Researcher: The target is a DUF2441 domain-containing protein from Rhizobiaceae, and the binder is an 82-residue minibinder.
Target: MPLYHLAMFPLREGSIIEPGNFGRMLHLYKYATDNGWMVARELAFEMARLRVAPEAPSRLKACYALGSLEEARRYQDTNARFNVMIEVELSEPDAPQHWGYMQHFDGFVQQEFMPAVSIRADAYWSGVGTGDRELVTASGLRVLRMVS
Starting binder: MSEKNKPRVEFRDDGTLVIYQGSPDESYSQEIDLNSPEFKERLAIFRAFLKSKGLPLSEKQAYKKYLIAIAFETGIELKLED

A model of the two together, with the target as the first chain:
Amino acid sequence: MPLYHLAMFPLREGSIIEPGNFGRMLHLYKYATDNGWMVARELAFEMARLRVAPEAPSRLKACYALGSLEEARRYQDTNARFNVMIEVELSEPDAPQHWGYMQHFDGFVQQEFMPAVSIRADAYWSGVGTGDRELVTASGLRVLRMVS
Amino acid sequence: MSEKNKPRVEFRDDGTLVIYQGSPDESYSQEIDLNSPEFKERLAIFRAFLKSKGLPLSEKQAYKKYLIAIAFETGIELKLED
Repeated sequence: MPLYHLAMFPLREGSIIEPGNFGRMLHLYKYATDNGWMVARELAFEMARLRVAPEAPSRLKACYALGSLEEARRYQDTNARFNVMIEVELSEPDAPQHWGYMQHFDGFVQQEFMPAVSIRADAYWSGVGTGDRELVTASGLRVLRMVS
Repeated sequence: MSEKNKPRVEFRDDGTLVIYQGSPDESYSQEIDLNSPEFKERLAIFRAFLKSKGLPLSEKQAYKKYLIAIAFETGIELKLED
């Protein structure tokens, strides 16, 4: 089953994307100049994971993929218009994984952050939701080809 | 301290940029062909995006900023000379 990853840059076939890039990037965020709300969200999601689905991989130590070309195109058009699409496979197919509904990241606008993030994080890790899902995996992602 | 055990970026003679994430055996690496048409296309798109945000950069300036952004997205703070 093909998987799709979106990145700002093309990668050579055979590259293996290491899990945890997103978490490592957040560790570079500087006080007062970077998006602290994203950091707060991700910390809340990690706290919820430990309560709800402790066997699932941490978003801070994972790779991300989409499960179909059609879903990947929707994500690209909506959230990552300038990214390239990369067809990938799991380098460790038996590693922990979680399919989370991406709706839980939509619509934070005009809501009190603390109650909203908690409800959404619990639902995300409980596998509750509708619409498109993302794969969160402790596996690396082996690059198969760039997709136009 | 060994440089092999830290996340880093390497520029190879063949025009490959390699991103190492600090694995002891370096079993994970991301390779980018800086001379590929795909890379040049993405650089042009990146430059146009910055221009649309009010940052019209020269090609050389956009190139440096793009490399810094690529490293940043993988958790590496890349410093380049002016």
How does the starting design sit on the target?

Modeller: In the modelled complex, strand 3 of the binder pairs with the target's edge around Arg12 to Ile16. Glu31 is central there, with backbone hydrogen bonds to Arg12 and Ser15 and a side-chain salt bridge to Arg12. Helix 1 lies over the target's Pro10 and Phe82, and helix 2 covers Met8, Phe9, Met25 and Leu28. Everything here, structures and binding changes alike, is a model's prediction, not an observation. This design is the first reference.

Researcher: Take Tyr28→Leu, in the loop before strand 3, with Ile70→Asp, in helix 2. Would you expect the pair to loosen the binder's hold?

Modeller: Yes, the predicted hold loosens greatly, and the reference stays. Tyr28 packs on the target's Ile16, Glu18 and Pro19 and hydrogen-bonds to Glu92, while Ile70 packs on Phe9. For the mutant, the model settles on no reliable pose, so there are no new contacts to compare. Asp70 would put a charge beside greasy Phe9, a likely problem, though the two mutations aren't separated.

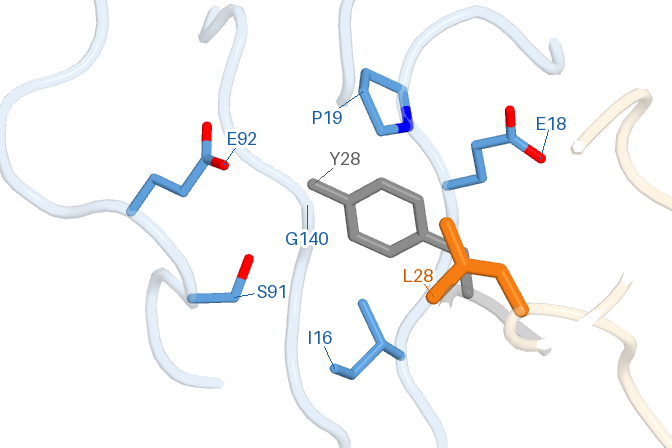
Close-up of Tyr28→Leu, with the old side chain in gray, the new one in orange and the target's Ile16, Glu18 and Glu92 in blue. These views use one predicted model apiece and draw its polar contacts as dashes; only those that persist from model to model count as bonds in the text.

Researcher: Would a mutant with Glu31→Gly, in strand 3, and Phe39→Trp, in helix 1, be a stronger or a weaker candidate?

Modeller: Weaker, by prediction, so it isn't carried forward. Gly31 keeps the backbone hydrogen bonds to the target's Arg12 and Ser15 but loses the salt bridge and packing on Arg12. Phe39 packs on Pro10; Trp39 hardly meets it. Thr16 also loses packing on Arg12, and Phe46 on Met8. Glycine has no side chain to answer Arg12's charge, which probably contributes, but the tryptophan may too.

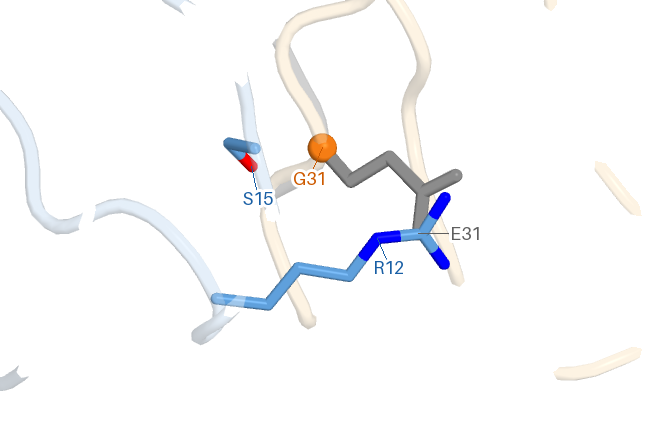
Close-up of Glu31→Gly beside the target's Arg12 and Ser15.

Researcher: Should I prioritize Ile70→Phe, in helix 2, together with Gly75→Asp, in the loop after it?

Modeller: No, leave it low on the list; predicted binding falls sharply, and the reference is unchanged. Ile70 packs on the target's Phe9, and Gly75 lies close to Asn21, Arg24, Met25 and Leu28 with only slight contact. Again the model gives no trustworthy pose. Phenylalanine is bulkier than isoleucine, so crowding is possible, but the contacts can't show which mutation matters.

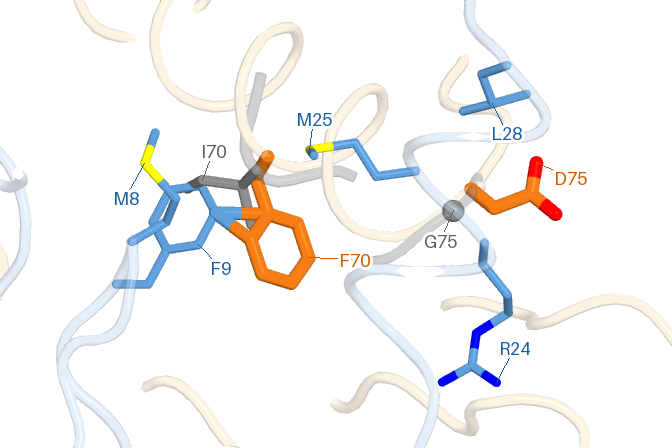
Close-up of Gly75→Asp and Ile70→Phe, with the target's Phe9, Met25 and Leu28.

Researcher: Rate Glu31→Asp in strand 3 plus Ile70→Tyr in helix 2: positive, negative or null for affinity?

Modeller: Strongly negative, most likely, so the reference holds. Asp31 retains the backbone hydrogen bonds and packing on the target's Arg12, but not the salt bridge. Tyr70 still packs on Phe9, Tyr66 newly packs there too, and Thr74 gains a backbone hydrogen bond to Arg24. Aspartate is shorter than glutamate, which may explain the lost salt bridge. Whether that accounts for so large a drop is unclear.

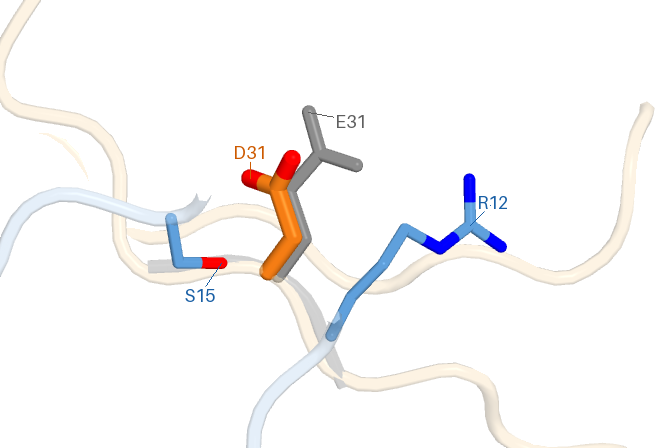
Close-up of Glu31→Asp beside the target's Arg12 and Ser15.

Researcher: Would you expect Ala69→Gly and Glu73→Arg, both in helix 2, to loosen the hold?

Modeller: No, the predicted hold is about the same, and the reference stays as it is. Ala69 and Glu73 both pack on the target's Met8. Gly69 has little left to offer it, but Arg73 still packs there. Elsewhere, Tyr28 gains a hydrogen bond to Ser91 and packing on Gly140, with no clear net benefit. Arginine's long side chain can probably cover Met8 as glutamate's does.

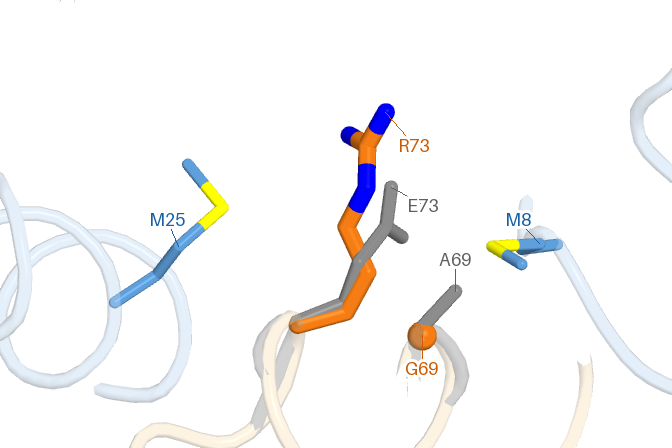
Close-up of Glu73→Arg and Ala69→Gly, with the target's Met8 and Met25.

Researcher: Would Ile70→Met in helix 2, with Gly75→Gln in the following loop, make a stronger or a weaker candidate?

Modeller: Much weaker, by prediction; the reference isn't replaced. The original Ile70 packs on the target's Phe9, while Gly75 only brushes the helix around Arg24 and Met25. The mutant's predicted pose is too uncertain to read. Methionine is itself hydrophobic, so polarity at 70 can't be the reason, and the contacts offer no other.

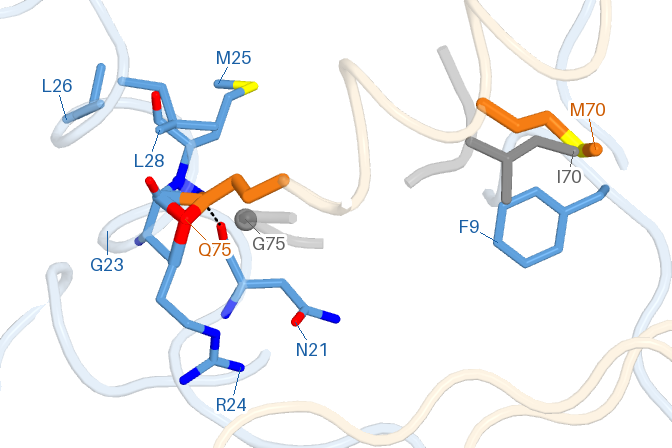
Close-up of Gly75→Gln and Ile70→Met, with the target's Phe9, Arg24, Met25 and Leu28.

Researcher: Should I prioritize Ser29→Lys, in the loop before strand 3, with Gly75→Leu, in the loop after helix 2?

Modeller: No, predicted binding falls, so the reference remains. Lys29 keeps the backbone pairing with the target's Ile16. Leu75 packs on Arg24, Met25 and Leu28, where glycine makes only slight contact. Glu73 gains a backbone hydrogen bond to Asn21, and Thr74 packs on Phe9. Against that, Gln21 loses its hydrogen bond and packing at Arg24, and Gln30 its hydrogen bond to Asn21. This mixed tally doesn't settle the cause.

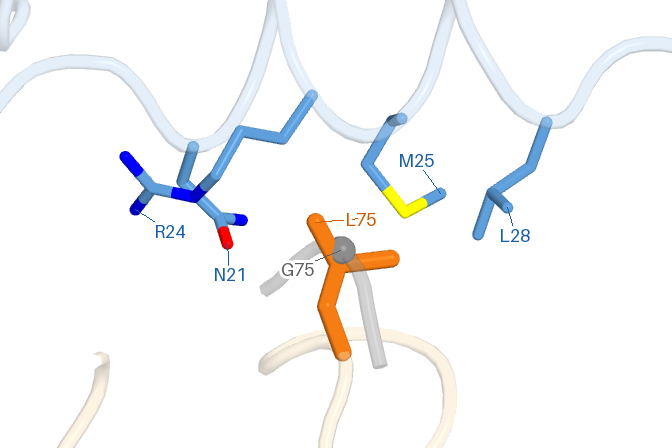
Close-up of Gly75→Leu, with the target's Asn21, Arg24, Met25 and Leu28.

Researcher: How do you rate Phe49→Tyr in helix 1 with Phe72→Tyr in helix 2: positive, negative or null?

Modeller: Null, most likely, and nothing is carried forward. Tyr49 packs on the target's Phe82 as Phe49 does, and Tyr72 keeps Phe72's packing on Met25, Leu28 and Tyr29. Glu31 loses some packing on Arg12. Tyrosine preserves the aromatic ring, which plausibly is why both positions accept it.

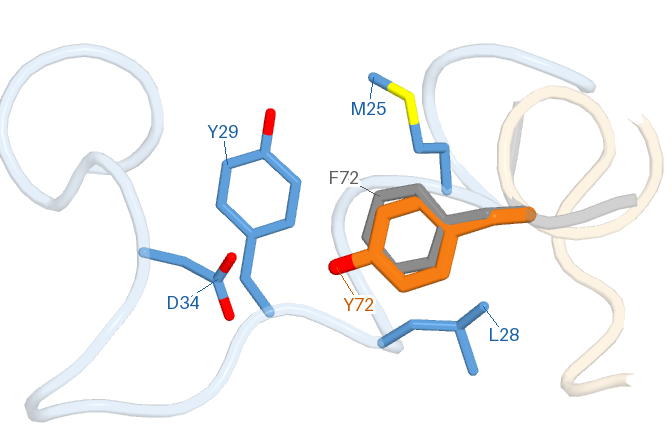
Close-up of Phe72→Tyr, with the target's Met25, Leu28 and Tyr29.

Researcher: Would Ile70→Leu in helix 2 and Glu77→Asp in the loop beyond it loosen the hold?

Modeller: Yes, it loosens in the prediction, and the reference stands. Leu70 still packs on the target's Phe9. Glu77 forms a salt bridge with Lys30, whereas Asp77 loses it and only grazes Leu28. The shorter acid probably reaches Lys30 less well, though a subtler effect of the leucine can't be excluded.

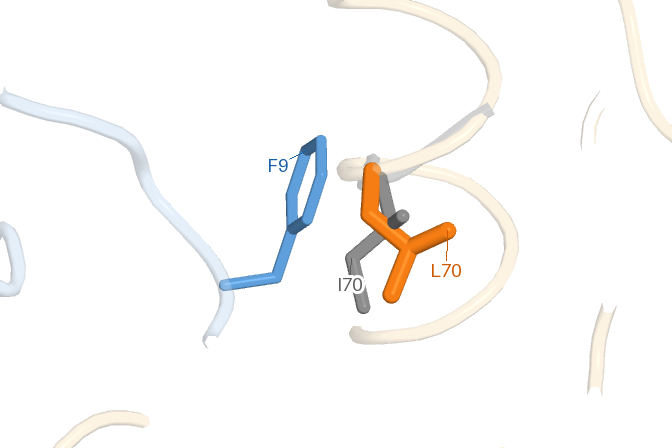
Close-up of Ile70→Leu beside the target's Phe9.

Researcher: Now Tyr28→Lys, in the loop before strand 3, and Arg42→Gln, in helix 1. A stronger or a weaker candidate?

Modeller: Stronger, it seems from the prediction, and this mutant becomes the reference, carrying both mutations. Lys28 still packs on the target's Ile16 and Glu18 but gives up Pro19 and the hydrogen bond to Glu92. Gln42 keeps all of Arg42's contacts: packing on Pro10 and Val84, and a hydrogen bond to Phe82's backbone. Gln21 swaps its contacts with Arg24 for a hydrogen bond to Glu18's backbone, and Thr16 loses packing on Arg12. A positive charge near acidic Glu18 is a plausible benefit, but the pair shares the credit.

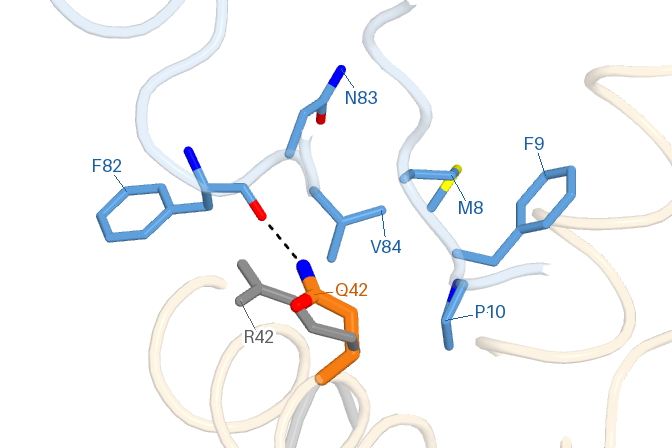
Close-up of Arg42→Gln, with the target's Pro10, Phe82 and Val84.

Researcher: On that reference, should I prioritize Lys28→Glu, in the same loop, with Phe72→Leu, in helix 2?

Modeller: No, predicted binding falls, and Lys28 and Phe72 stay. Glu28 packs on the target's Ile16 and Glu18 as lysine does, but now sets like charge against Glu18. Leu72 keeps Met25 and Leu28 and loses Tyr29. Charge repulsion is a likely factor, with the lost aromatic contact a possible second.

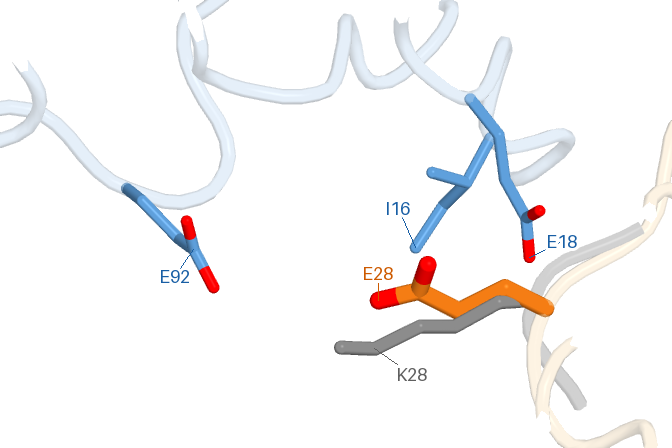
Close-up of Lys28→Glu, with the target's Ile16, Glu18 and Glu92.

Researcher: Rate Thr16→Lys, in strand 2, plus Gln21→Val, in the loop after it.

Modeller: Strongly negative, most likely; the reference is kept. Thr16 hydrogen-bonds to the target's Arg12. Gln21 packs on Glu18 and hydrogen-bonds to Asn21 and to the backbone of Ile16 and Glu18. No dependable pose emerges for the mutant. Valine's side chain can't form hydrogen bonds, so losing Gln21's set may matter, but Lys16 is not ruled out.

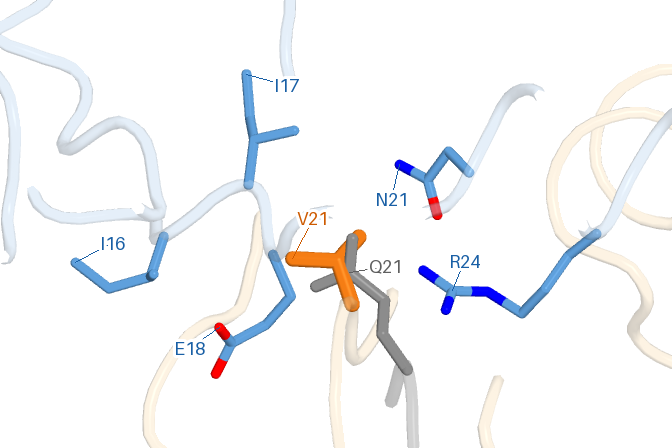
Close-up of Gln21→Val, laid onto the reference's pose, with the target's Ile16, Glu18 and Asn21.

Researcher: Would Lys28→Arg, in the loop, and Asp33→Val, in strand 3, loosen the hold?

Modeller: No, the predicted hold is about unchanged, so the reference keeps Lys28 and Asp33. Arg28 packs on the target's Ile16 and forms salt bridges with Glu18 and Glu92. Val33 packs on Arg12, which Asp33 scarcely meets in this reference. Gln21 regains packing on Arg24 but loses its hydrogen bond to Glu18's backbone. Arginine keeps lysine's positive charge, which probably helps it fit here.

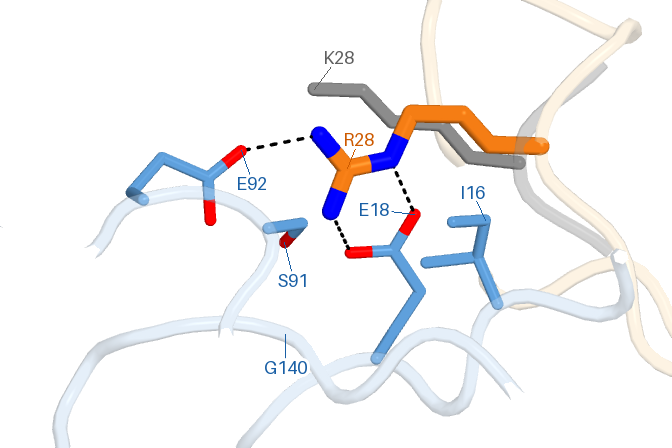
Close-up of Lys28→Arg, with the target's Ile16, Glu18 and Glu92.

Researcher: Would Gln42→Ala with Phe46→Tyr, both in helix 1, be stronger or weaker?

Modeller: Neither; the prediction makes it about equivalent, and the reference stays. Ala42 still packs on the target's Pro10 but loses Val84 and the hydrogen bond to Phe82's backbone. Tyr46 packs on Met8 as phenylalanine does. Phe39 gains packing on Pro10, and Gln21 trades its bond to Glu18's backbone for contacts with Arg24. Those gains may offset alanine's smaller reach.

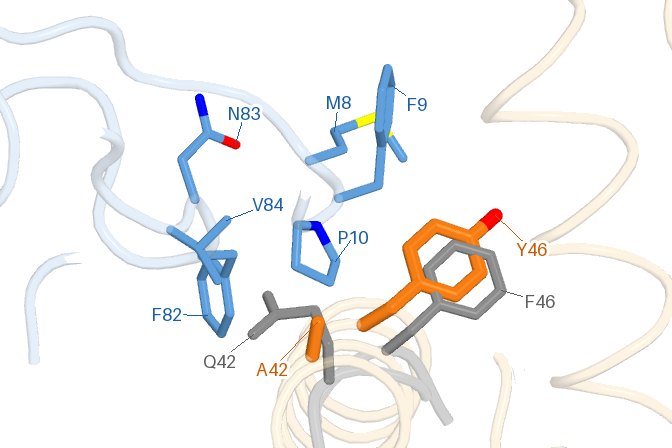
Close-up of Gln42→Ala and Phe46→Tyr, with the target's Met8, Pro10, Phe82 and Val84.

Researcher: Should I prioritize Phe72→Val with Thr74→Lys, both in helix 2?

Modeller: No, predicted binding drops sharply, and neither mutation is kept. Phe72 packs on the target's Met25, Leu28 and Tyr29; Val72 reaches only Leu28. Lys74 leaves Asn21 and packs on Phe9. Gln30 loses its hydrogen bond to Asn21 but packs on Ser15, and Ser23 gains a hydrogen bond to Glu18. Valine is smaller and lacks a ring, a likely part of the loss.

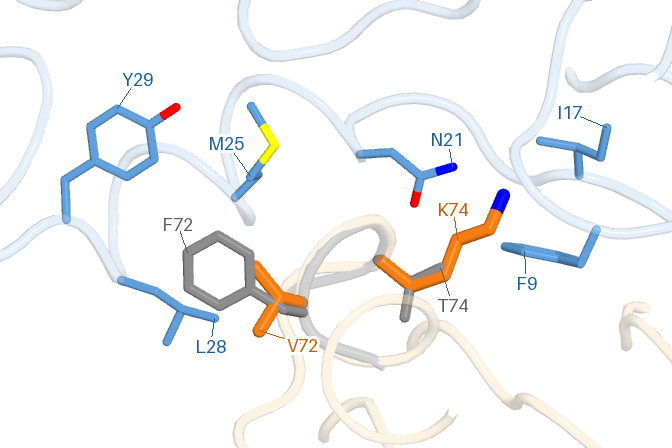
Close-up of Phe72→Val and Thr74→Lys, with the target's Phe9, Asn21, Met25 and Leu28.

Researcher: And Phe72→Glu with Thr74→Ile, at the same positions: positive, negative or null?

Modeller: Negative, most likely, so the reference remains. Glu72 packs only on the target's Leu28, losing Met25 and Tyr29. Ile74 still packs on Asn21 and adds a backbone hydrogen bond to Arg24, while Gln30 loses its bond to Asn21. A charged side chain suits this largely hydrophobic patch poorly, which probably outweighs what Ile74 gains.

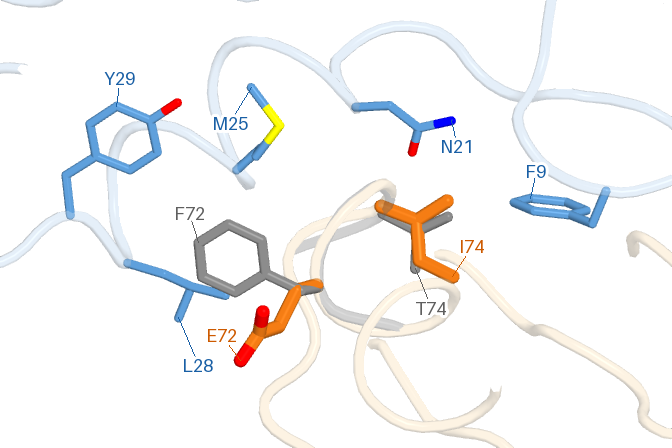
Close-up of Thr74→Ile and Phe72→Glu, with the target's Asn21, Met25, Leu28 and Tyr29.

Researcher: Would Phe49→Glu, in helix 1, and Thr74→Asn, in helix 2, loosen the hold?

Modeller: No, it tightens in the prediction, and the mutant becomes the reference with both mutations. Glu49 still packs on the target's Phe82. Asn74 keeps threonine's packing on Asn21 and adds a hydrogen bond to it. Phe39 gains packing on Pro10, while Gln30 loses its bond to Asn21. Asparagine's polar amide suits Asn21, a plausible gain, but Glu49's share is unknown.

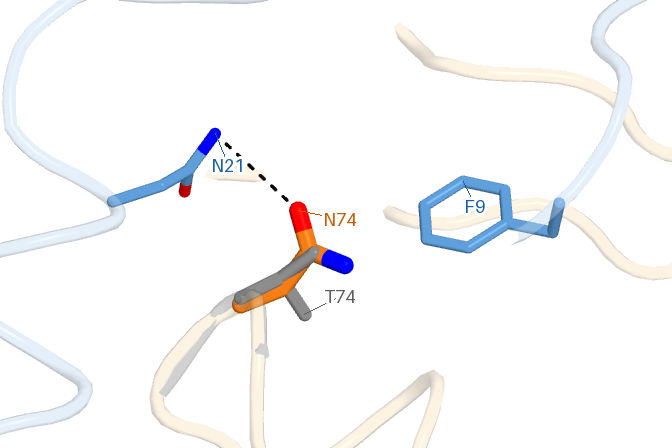
Close-up of Thr74→Asn, with the target's Phe9 and Asn21.

Researcher: On this reference, would Glu38→Asp with Gln42→Leu, both in helix 1, be stronger or weaker?

Modeller: Neither; it looks equivalent in the prediction, and the reference is unchanged. Asp38 packs on the target's Pro10 as glutamate does. Leu42 packs on Phe9, Pro10 and Val84 but loses the hydrogen bond to Phe82's backbone. Added hydrophobic contact may balance the lost polar one.

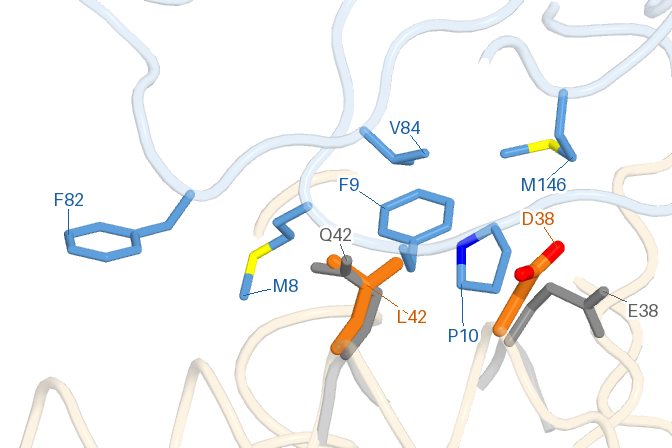
Close-up of Gln42→Leu and Glu38→Asp, with the target's Phe9, Pro10, Phe82 and Val84.

Researcher: Which design is best overall, then?

Modeller: The reference carrying Tyr28→Lys, Arg42→Gln, Phe49→Glu and Thr74→Asn. It is predicted to bind far better than the starting design, in a confidently modelled pose.
Final binder: MSEKNKPRVEFRDDGTLVIYQGSPDESKSQEIDLNSPEFKEQLAIFRAELKSKGLPLSEKQAYKKYLIAIAFENGIELKLED

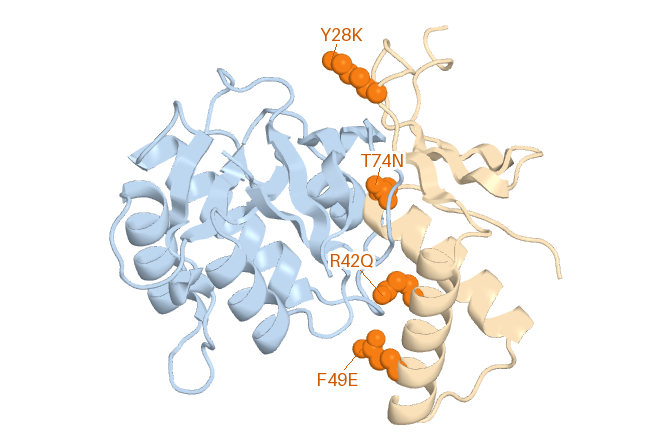
The whole final complex, with the target in pale blue, the binder in pale orange and the side chains that differ from the start as orange spheres.

Researcher: What does this target want from a binder?

Modeller: The predictions favor a glutamate at 31, facing Arg12, on a strand paired with the target's edge; glycine and aspartate both come out worse. Position 28 favors a positive charge near Glu18: lysine and arginine look equivalent, glutamate worse. Position 72 favors an aromatic ring over Met25, Leu28 and Tyr29, since tyrosine holds level while leucine, valine and glutamate fall. Position 70 favors isoleucine against Phe9; all five replacements fall, even hydrophobic ones. At 74, asparagine facing Asn21 looks best.

Keeping Thr16, Gln21 and Gly75 also looks prudent. Positions 42 and 49 are more forgiving, as are 38, 46, 69 and 73. What to avoid is an acid facing Glu18, a charge in the patch under 72, or the loss of Glu31's salt bridge. Every mutation came in a pair, so these are leanings, firmest where several replacements at one position agree.